Editing an antibody against a Nocardia suppressor of fused domain protein

The target is a suppressor of fused domain protein from Nocardia, and the sequence used here may cover just one of its domains. The binding site spans helices, strands and loops, mixing many charged side chains with hydrophobic ones. The binder is an antibody Fv, made of paired heavy-chain and light-chain variable domains.

Target sequence: MTTGVRSQNLTTDLPQEFVVSALPDQRDEAAYLLHVVADRVVVGGRGYEYGRGYINIEPLIPGSGIEFLLAWTHPYTEEGFDLYRDEHDEPALRYITLIPATRAEFEFARDRDDPLPLLELWESHETHLLDIYRSSAV

Starting antibody: VH: EVKLVESGGGLVKPGGSLKLSCAASGFTFSDYSMSWVRQTPEKRLEWVATIYSKLNRSYSLDSVKGRFTFFRDNARNTLYLQMSSLRSEDTAMYFCSRRDTDTYLDYWGQGTLVTVSS VL: DVLMTQTPLSLPVGLGDQASISCRSSQSLDQEYFSPRLEWYLQKPGQSPKLLIYKASNRFSGVPDRFSGSGSGTDFTLKISRVEAEDLGVYYCFQYDVGSSTFGGGTKLEIK

Backbone model:
Amino acid sequence: MTTGVRSQNLTTDLPQEFVVSALPDQRDEAAYLLHVVADRVVVGGRGYEYGRGYINIEPLIPGSGIEFLLAWTHPYTEEGFDLYRDEHDEPALRYITLIPATRAEFEFARDRDDPLPLLELWESHETHLLDIYRSSAV
Amino acid sequence: EVKLVESGGGLVKPGGSLKLSCAASGFTFSDYSMSWVRQTPEKRLEWVATIYSKLNRSYSLDSVKGRFTFFRDNARNTLYLQMSSLRSEDTAMYFCSRRDTDTYLDYWGQGTLVTVSS
Amino acid sequence: DVLMTQTPLSLPVGLGDQASISCRSSQSLDQEYFSPRLEWYLQKPGQSPKLLIYKASNRFSGVPDRFSGSGSGTDFTLKISRVEAEDLGVYYCFQYDVGSSTFGGGTKLEIK
């Protein structure tokens, strides 16, 4: 699995850390996808909210169908993973998971003006979201 | 027409337990995510939980985690809220509400009153 | 958690006047490719809340066209172009997210 550390100096927001989770033999791919968003955050000066994303005009990883990165909670972890609390039980850091997706999946969510139906589709189809080279669910 | 009817509210002592129900009709219950929302005596609204129809997850307000358990019974078209370790700050009118394609809380029930008092 | 601040707390208006209610979030609700996850409700005295506006600007079914919502980023507004007696009550904004969803504190619309 891969993690990048990046804090945002937002007046009202928690610091953020972006996460990409992938198969063990796809660590280089995960690191690249993480850097794509990290570079956008540096240029833009703002963190990502859940539901934001990045769409590219072509695959981000050669040989994959991945053209979209969706910022969301982690699809495979327990409730509470996405918010780190300090020793005083106060919120201290928010994890933003980047879920790699295909253009067709992006268009499925965009046509519905909501990423939640895509997450529901992935669960019902048992889509293997860790596999960067997976087939599209749509 | 969409109809939601909450029940099971009442007076309970701190530390007590209570089970709320939300009976749904007028739509295919199993296709819709459902939420609990509460309104305090000060008229402040608080989202309590969302129980998704298609995700194997639910999400809830931090202050109720470990004390409130949420269930849905698609065969009976009923949403449930099991409350335990109740505190005075849990005193509120409890509503259930439905999520649709474009909306999050589109139809609300009439509410059921929970009072936690010595 | 996202804090939602509504202003004013109380809004007295005359019948037929325009009313404007503000809702400000502590962080941006912009989603780049998706509409803001923001709703407006009216709770009339003795009733449960009813949905007026979804995704910041869309009127829910049966809501009169005198109601309109607008805004982006951190600043959202509900407007009533010509207030009627049936519009009395408390108005709430609401943002939702997967792990946390929050209401504004409410704005009471009162007829002078």

The structures and binding effects described here may be plausible, but they are computed, not measured. Residues are numbered sequentially along each chain, without an antibody numbering scheme. Each trial edits the template, meaning the best design so far.

When heavy-chain p.Asn56Asp is applied, predicted contact with the target should weaken sharply. This CDR-H2 asparagine hydrogen-bonds through its backbone to target Glu123, while the variant has no reliable pose. Aspartate is almost the same shape, so the likely problem is its negative charge beside the glutamate.

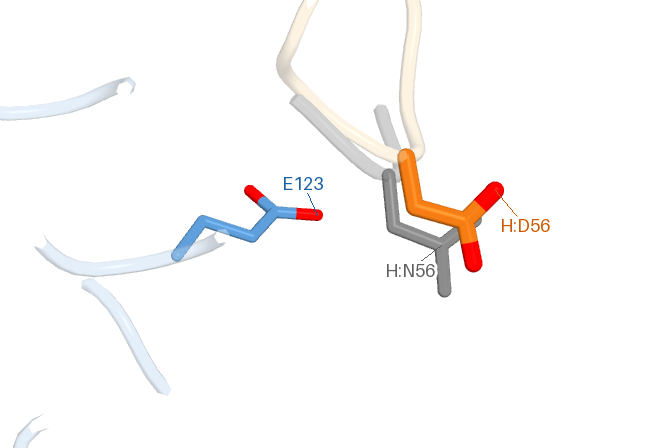
Heavy-chain p.Asn56Asp beside target Glu123, with the old side chain gray, the new one orange and target residues blue. The close-ups each come from a single predicted structure, whose polar contacts are dashed; the description keeps to bonds found in a majority of the models.

It seems that heavy-chain p.Lys54Arg + p.Arg57Met with light-chain p.Asp30Asn + p.Phe34Tyr, when placed in the template, is very unfavorable to predicted binding. Heavy-chain Lys54 rests against target Glu120, and heavy-chain Arg57 hydrogen-bonds to the backbone of target Pro75 and Thr77, which methionine's side chain cannot do. In CDR-L1, Asp30 only grazes the target, but Phe34 nestles among target Ala109, Arg110, Asp113, Asp114 and Pro115. No dependable complex emerges, and no single edit can be blamed.

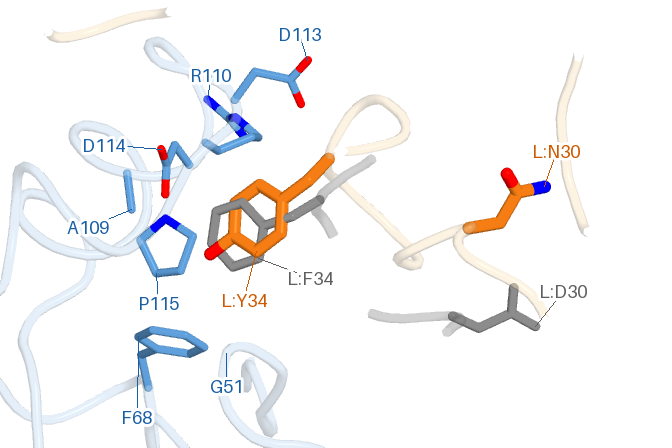
Light-chain p.Phe34Tyr and p.Asp30Asn, with target Ala109, Arg110 and Asp113 to Pro115.

The light-chain p.Tyr33Gly + p.Phe34Tyr variant is predicted to bind far less strongly than the template. Light-chain Tyr33 lies against target Gly53, Ile55 and Phe106. Glycine removes that ring, while the neighboring edit adds a hydroxyl where space may be tight. Either could explain why the variant finds no convincing placement.

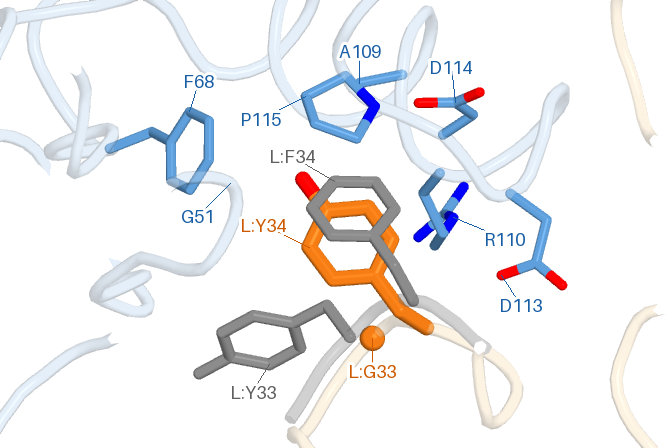
Light-chain p.Phe34Tyr and p.Tyr33Gly, with target Gly51, Phe68, Arg110 and Pro115.

With heavy-chain p.Tyr59Phe and light-chain p.Ser35Asn applied, modelled contact should weaken greatly. Heavy-chain Tyr59 leans on target Glu79, and light-chain Ser35 hydrogen-bonds to target Asp113 through both backbone and side chain. Each edit removes a hydroxyl, and asparagine may be too bulky to copy serine's geometry, though the uncertain pose leaves this open.

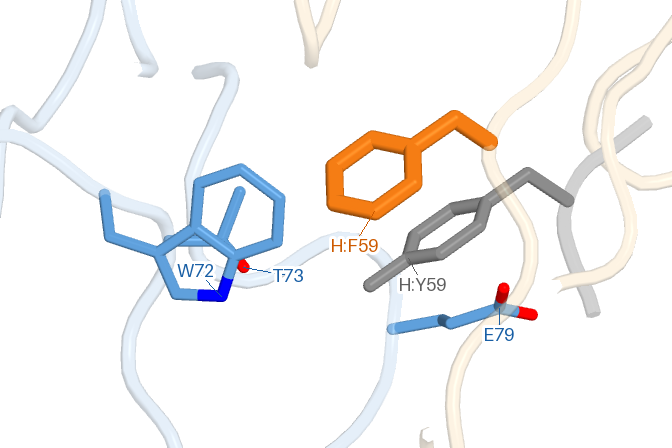
Heavy-chain p.Tyr59Phe near target Trp72, Thr73 and Glu79.

Heavy-chain p.Arg99Gln seems strongly unfavorable to predicted binding. This CDR-H3 arginine forms a salt bridge with target Asp114 and touches target Leu116. Neutral glutamine cannot make that bridge, and the variant has no trustworthy pose. Removing Asp114's charged partner with nothing to compensate is a plausible cause.

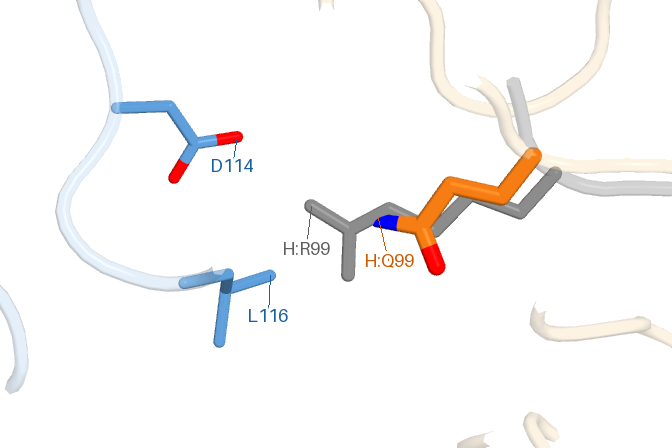
Heavy-chain p.Arg99Gln near target Asp114 and Leu116.

The variant carrying heavy-chain p.Leu55Asn and light-chain p.Lys55Arg is expected to bind much more weakly than the template. Heavy-chain Leu55 covers target Leu119, Glu120 and Glu123 on a helix. Light-chain Lys55, in CDR-L2, forms a salt bridge with target Asp113 and hydrogen-bonds to the backbone there and at target Arg112. Lost hydrophobic packing or a bulkier charged group could account for the lack of a clear pose.

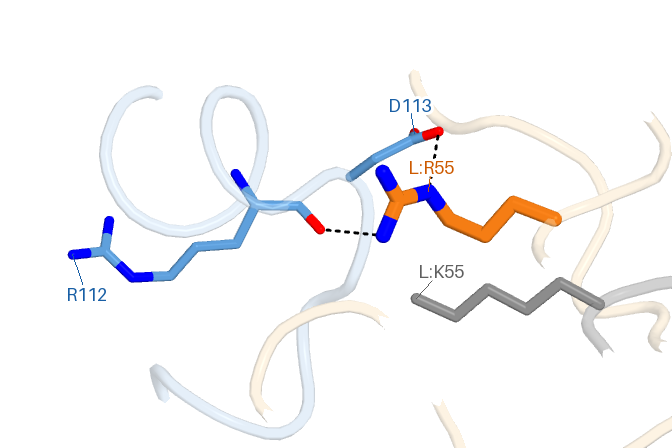
Light-chain p.Lys55Arg near target Arg112 and Asp113.

When light-chain p.Gln31Asn is applied, predicted contact should strengthen. The CDR-L1 glutamine simply rests on target Gly51, whereas asparagine hydrogen-bonds to that residue's backbone and lies against target Arg52. Being one carbon shorter apparently puts the amide at a better distance from the strand. This variant becomes the template.

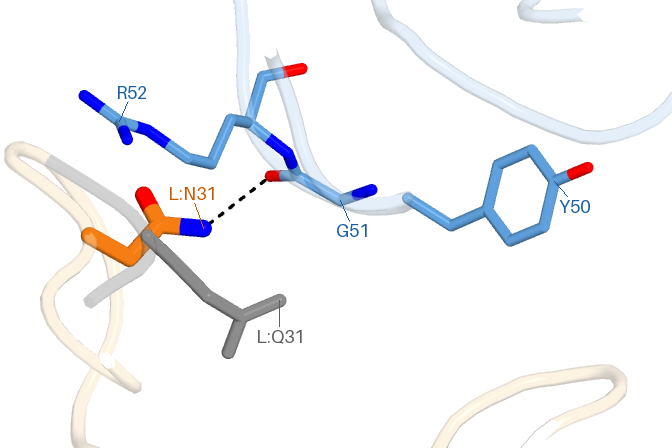
Light-chain p.Gln31Asn beside target Tyr50, Gly51 and Arg52.

Placed in the new template, heavy-chain p.Tyr52Arg with light-chain p.Arg37Lys seems highly unfavorable to modelled binding. Heavy-chain Tyr52 sits on target Leu116, and light-chain Arg37 hydrogen-bonds to the backbone of target Tyr50. The variant cannot be placed reliably. A charged group is a poor substitute for a ring against leucine, but the two edits are not separated here.

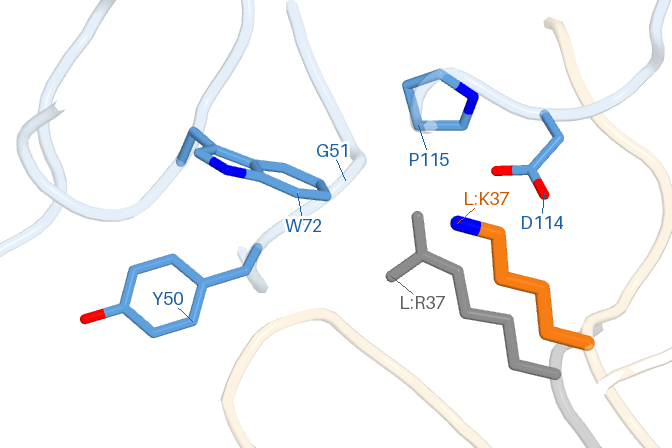
Light-chain p.Arg37Lys among target Tyr50, Trp72 and Asp114.

The variant combining heavy-chain p.Leu55Phe with light-chain p.Gln27His + p.Ser35Gly + p.Asp97Glu is predicted to bind far less strongly. In the template, heavy-chain Leu55 fits against target Leu116, Leu119 and Glu120, while light-chain Gln27 and Asp97 touch target Thr12 and Tyr50, respectively. Phenylalanine may crowd the helix, and glycine gives up the side-chain bond to target Asp113. No credible pose is available to check either idea.

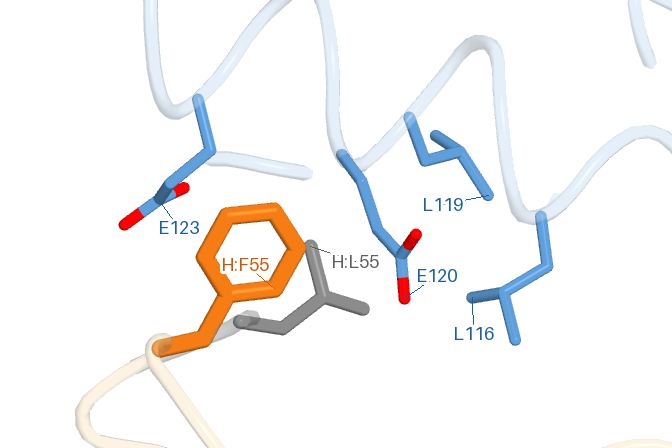
Heavy-chain p.Leu55Phe, overlaid on the template's pose, with target Leu116, Leu119, Glu120 and Glu123.

Applying heavy-chain p.Leu55Glu with light-chain p.Ser28Asp + p.Tyr33Val + p.Asp97Pro should greatly weaken predicted contact. The edits put acids near target Glu120 and near target Glu49, which light-chain Ser28 only brushes. They also remove the ring against target Ile55 and Phe106 and constrain CDR-L3 beside target Tyr50. Any of these could leave the complex unresolved, as it is here.

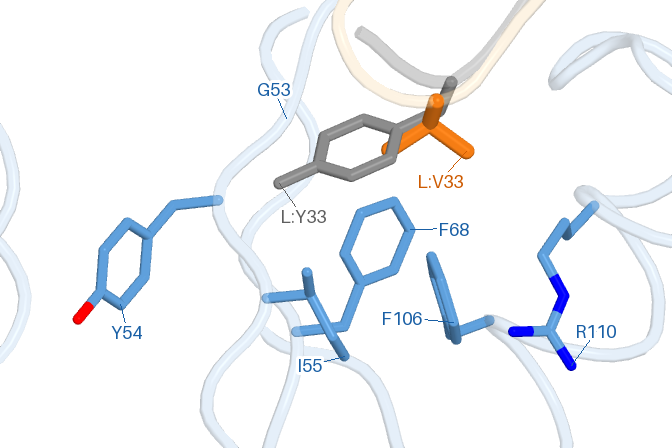
Light-chain p.Tyr33Val with target Gly53, Ile55, Phe68 and Phe106.

It seems that heavy-chain p.Arg99Tyr + p.Thr101Asn with light-chain p.Phe34Gln + p.Ser35Arg is very unfavorable to computed binding. Heavy-chain Thr101 scarcely reaches target Asp114, but the other edits remove the salt bridge to Asp114, the ring against target Pro115 and the hydroxyl bonded to target Asp113. With no firm pose, there is no sign that the new arginine compensates.

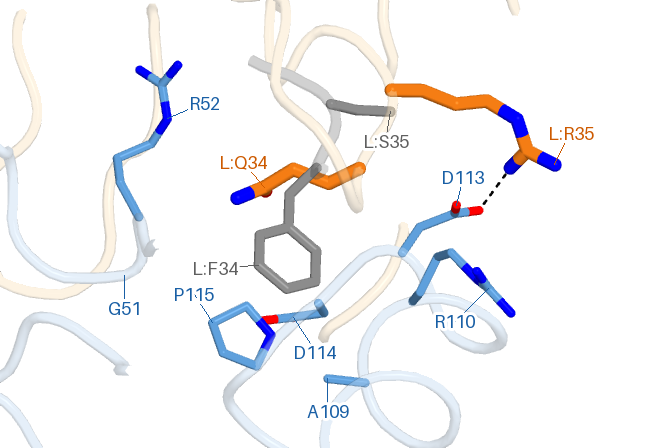
Light-chain p.Phe34Gln and p.Ser35Arg, with target Arg110, Asp113, Asp114 and Pro115.

The heavy-chain p.Arg99Ser plus light-chain p.Ser35Phe variant is expected to bind far more weakly than the template. Serine cannot replace the salt bridge to target Asp114, and phenylalanine offers target Asp113 bulk without a side-chain hydrogen bond. Disturbing both neighboring acids probably explains the absence of a settled pose.

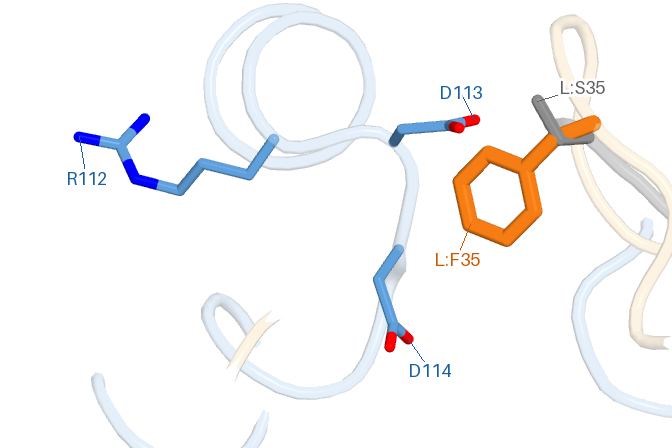
Light-chain p.Ser35Phe, overlaid on the template's pose, with target Arg112, Asp113 and Asp114.

When light-chain p.Tyr33His is applied, predicted contact should persist about unchanged. Histidine keeps the packing against target Ile55 and Phe106 but loses target Gly53, and elsewhere heavy-chain Arg57 gains a salt bridge with target Asp82. A smaller ring appears to be enough here, though the edit is not carried forward.

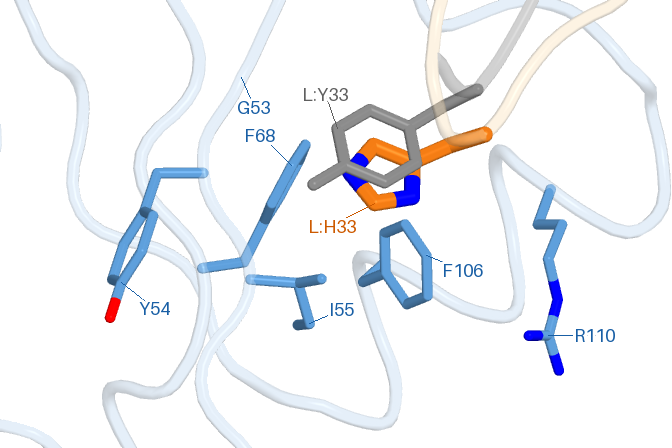
Light-chain p.Tyr33His with target Gly53, Ile55 and Phe106.

Heavy-chain p.Arg57Phe with light-chain p.Gln27His + p.Phe34Tyr + p.Arg37Ile seems strongly unfavorable to predicted binding. In the template, heavy-chain Arg57 hydrogen-bonds to the backbone of target His74 and Pro75, as light-chain Arg37 does at target Tyr50. Nonpolar side chains can do neither. The contacts with target Thr12 and around target Pro115 are also edited, so the doubtful pose has several possible causes.

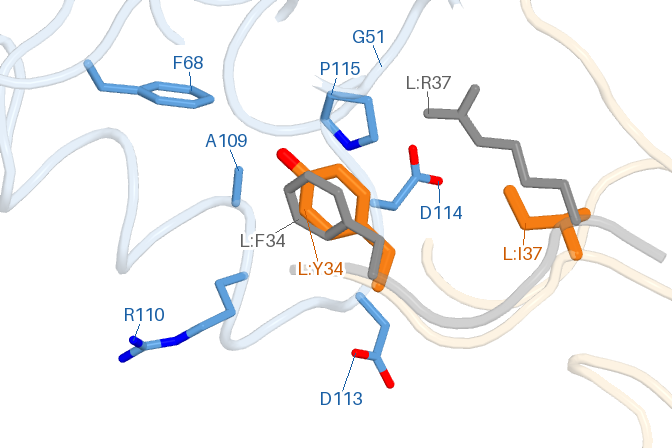
Light-chain p.Phe34Tyr and p.Arg37Ile, with target Gly51, Arg110, Asp114 and Pro115.

The heavy-chain p.Arg57Lys plus light-chain p.Ser100Arg variant is predicted to bind more strongly than the template. Lysine keeps the backbone bond to target His74, lets go of target Pro75 and bonds to target Thr73. In CDR-L3, where serine had no steady contact, arginine forms salt bridges with target Asp13 and Glu49, despite lying against the like-charged target Arg94. Light-chain Gln27 and Tyr33 also gain bonds to the target backbone, and heavy-chain Tyr59 gains packing against target Glu79. The new bridges plausibly help, though neither edit is tested alone. Both join the template.

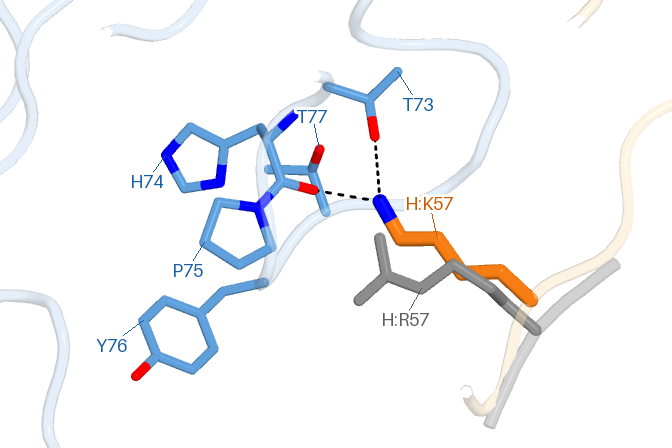
Heavy-chain p.Arg57Lys beside target Thr73 to Thr77.

When heavy-chain p.Arg99Leu + p.Thr103Tyr and light-chain p.Tyr33Phe + p.Arg37Lys are applied, modelled contact should strengthen. Heavy-chain Leu99 makes no steady contact, giving up the salt bridge to target Asp114, but light-chain Lys37 takes over that bridge and leaves target Tyr50. Where threonine had no steady contact, heavy-chain Tyr103 spreads across target Asp114, Leu116, Pro117 and Glu120, hydrogen-bonding to the last. Light-chain Phe33 loses tyrosine's bond to the backbone of target Ile55 but keeps its packing.

Elsewhere, heavy-chain Asn56 bonds to target Glu123 through its side chain and heavy-chain Lys57 pairs with target Asp82, while a few light-chain packing contacts disappear. The handover at Asp114 may explain why losing heavy-chain Arg99 is tolerated this time. Credit belongs to the group, and all four edits are kept.

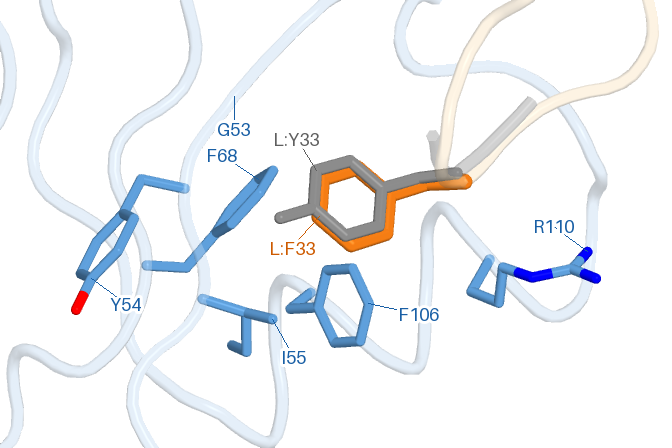
Light-chain p.Tyr33Phe with target Gly53, Ile55, Phe68, Phe106 and Arg110.

It seems that light-chain p.Gln27Arg + p.Ser28Pro + p.Asp30Asn + p.Asp97Tyr is very unfavorable to predicted binding. Some new contacts look attractive: light-chain Arg27 forms salt bridges with target Asp13 and Glu49, which glutamine only skimmed, and light-chain Tyr97 replaces an acid near Glu49 while bonding to the backbone of target Tyr50. However, light-chain positions 28 and 30 lose their backbone bonds to target Arg52, and light-chain Arg100 loses its bridge to Glu49. Those losses may outweigh the gains, although the contacts do not fully explain so large a drop.

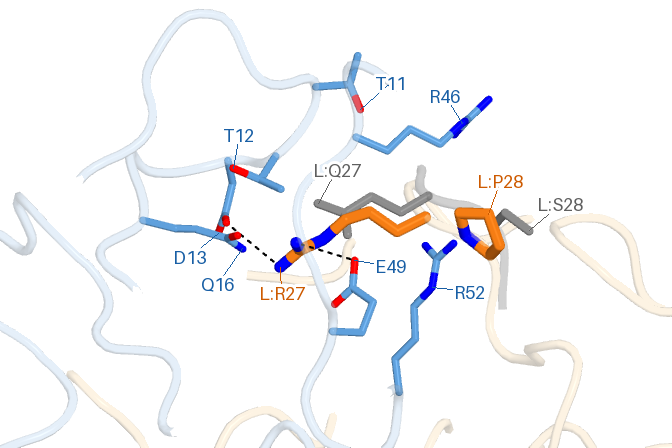
Light-chain p.Gln27Arg and p.Ser28Pro, with target Asp13, Arg46, Glu49 and Arg52.

The best design overall carries heavy-chain p.Arg57Lys + p.Arg99Leu + p.Thr103Tyr and light-chain p.Gln31Asn + p.Tyr33Phe + p.Arg37Lys + p.Ser100Arg. It is predicted to bind far better than the starting antibody, and its interface is modelled with confidence.

Final antibody: VH: EVKLVESGGGLVKPGGSLKLSCAASGFTFSDYSMSWVRQTPEKRLEWVATIYSKLNKSYSLDSVKGRFTFFRDNARNTLYLQMSSLRSEDTAMYFCSRLDTDYYLDYWGQGTLVTVSS VL: DVLMTQTPLSLPVGLGDQASISCRSSQSLDNEFFSPKLEWYLQKPGQSPKLLIYKASNRFSGVPDRFSGSGSGTDFTLKISRVEAEDLGVYYCFQYDVGRSTFGGGTKLEIK

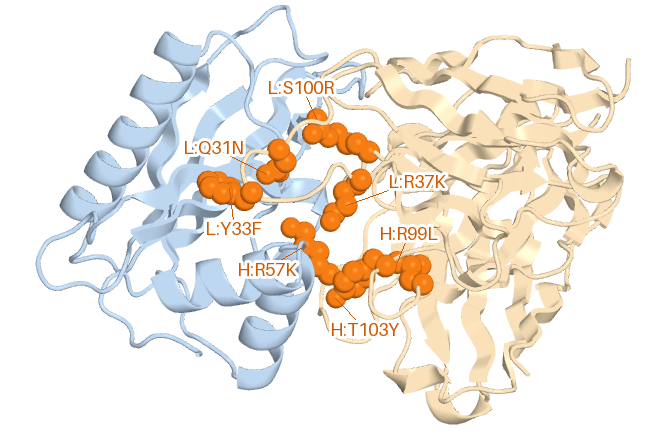
The final complex, with the target pale blue, the binder pale orange and side chains that differ from the start as orange spheres.

The predictions favor a light-chain CDR-L1 that fits the target closely. That means a short amide at position 31 for the backbone of target Gly51, a ring at 33 against target Ile55 and Phe106, phenylalanine at 34 by target Pro115 and serine at 35 for target Asp113. Along the helix from target Leu116 to Glu123, they favor heavy-chain Tyr52, Leu55 and Tyr103 for packing, with neutral Asn56 for hydrogen bonding. The target's acids are best met by well-placed positive charges: light-chain Lys55 for Asp113, light-chain Lys37 for Asp114, light-chain Arg100 for Glu49 and heavy-chain Lys57 for Asp82.

The models argue against putting an acid beside target Glu123 or leaving target Asp114 without a partner. They also suggest caution with replacing light-chain Phe34, light-chain Ser35 or heavy-chain Leu55, or disturbing the backbone bonds to target Arg52, although that evidence comes only from combined edits.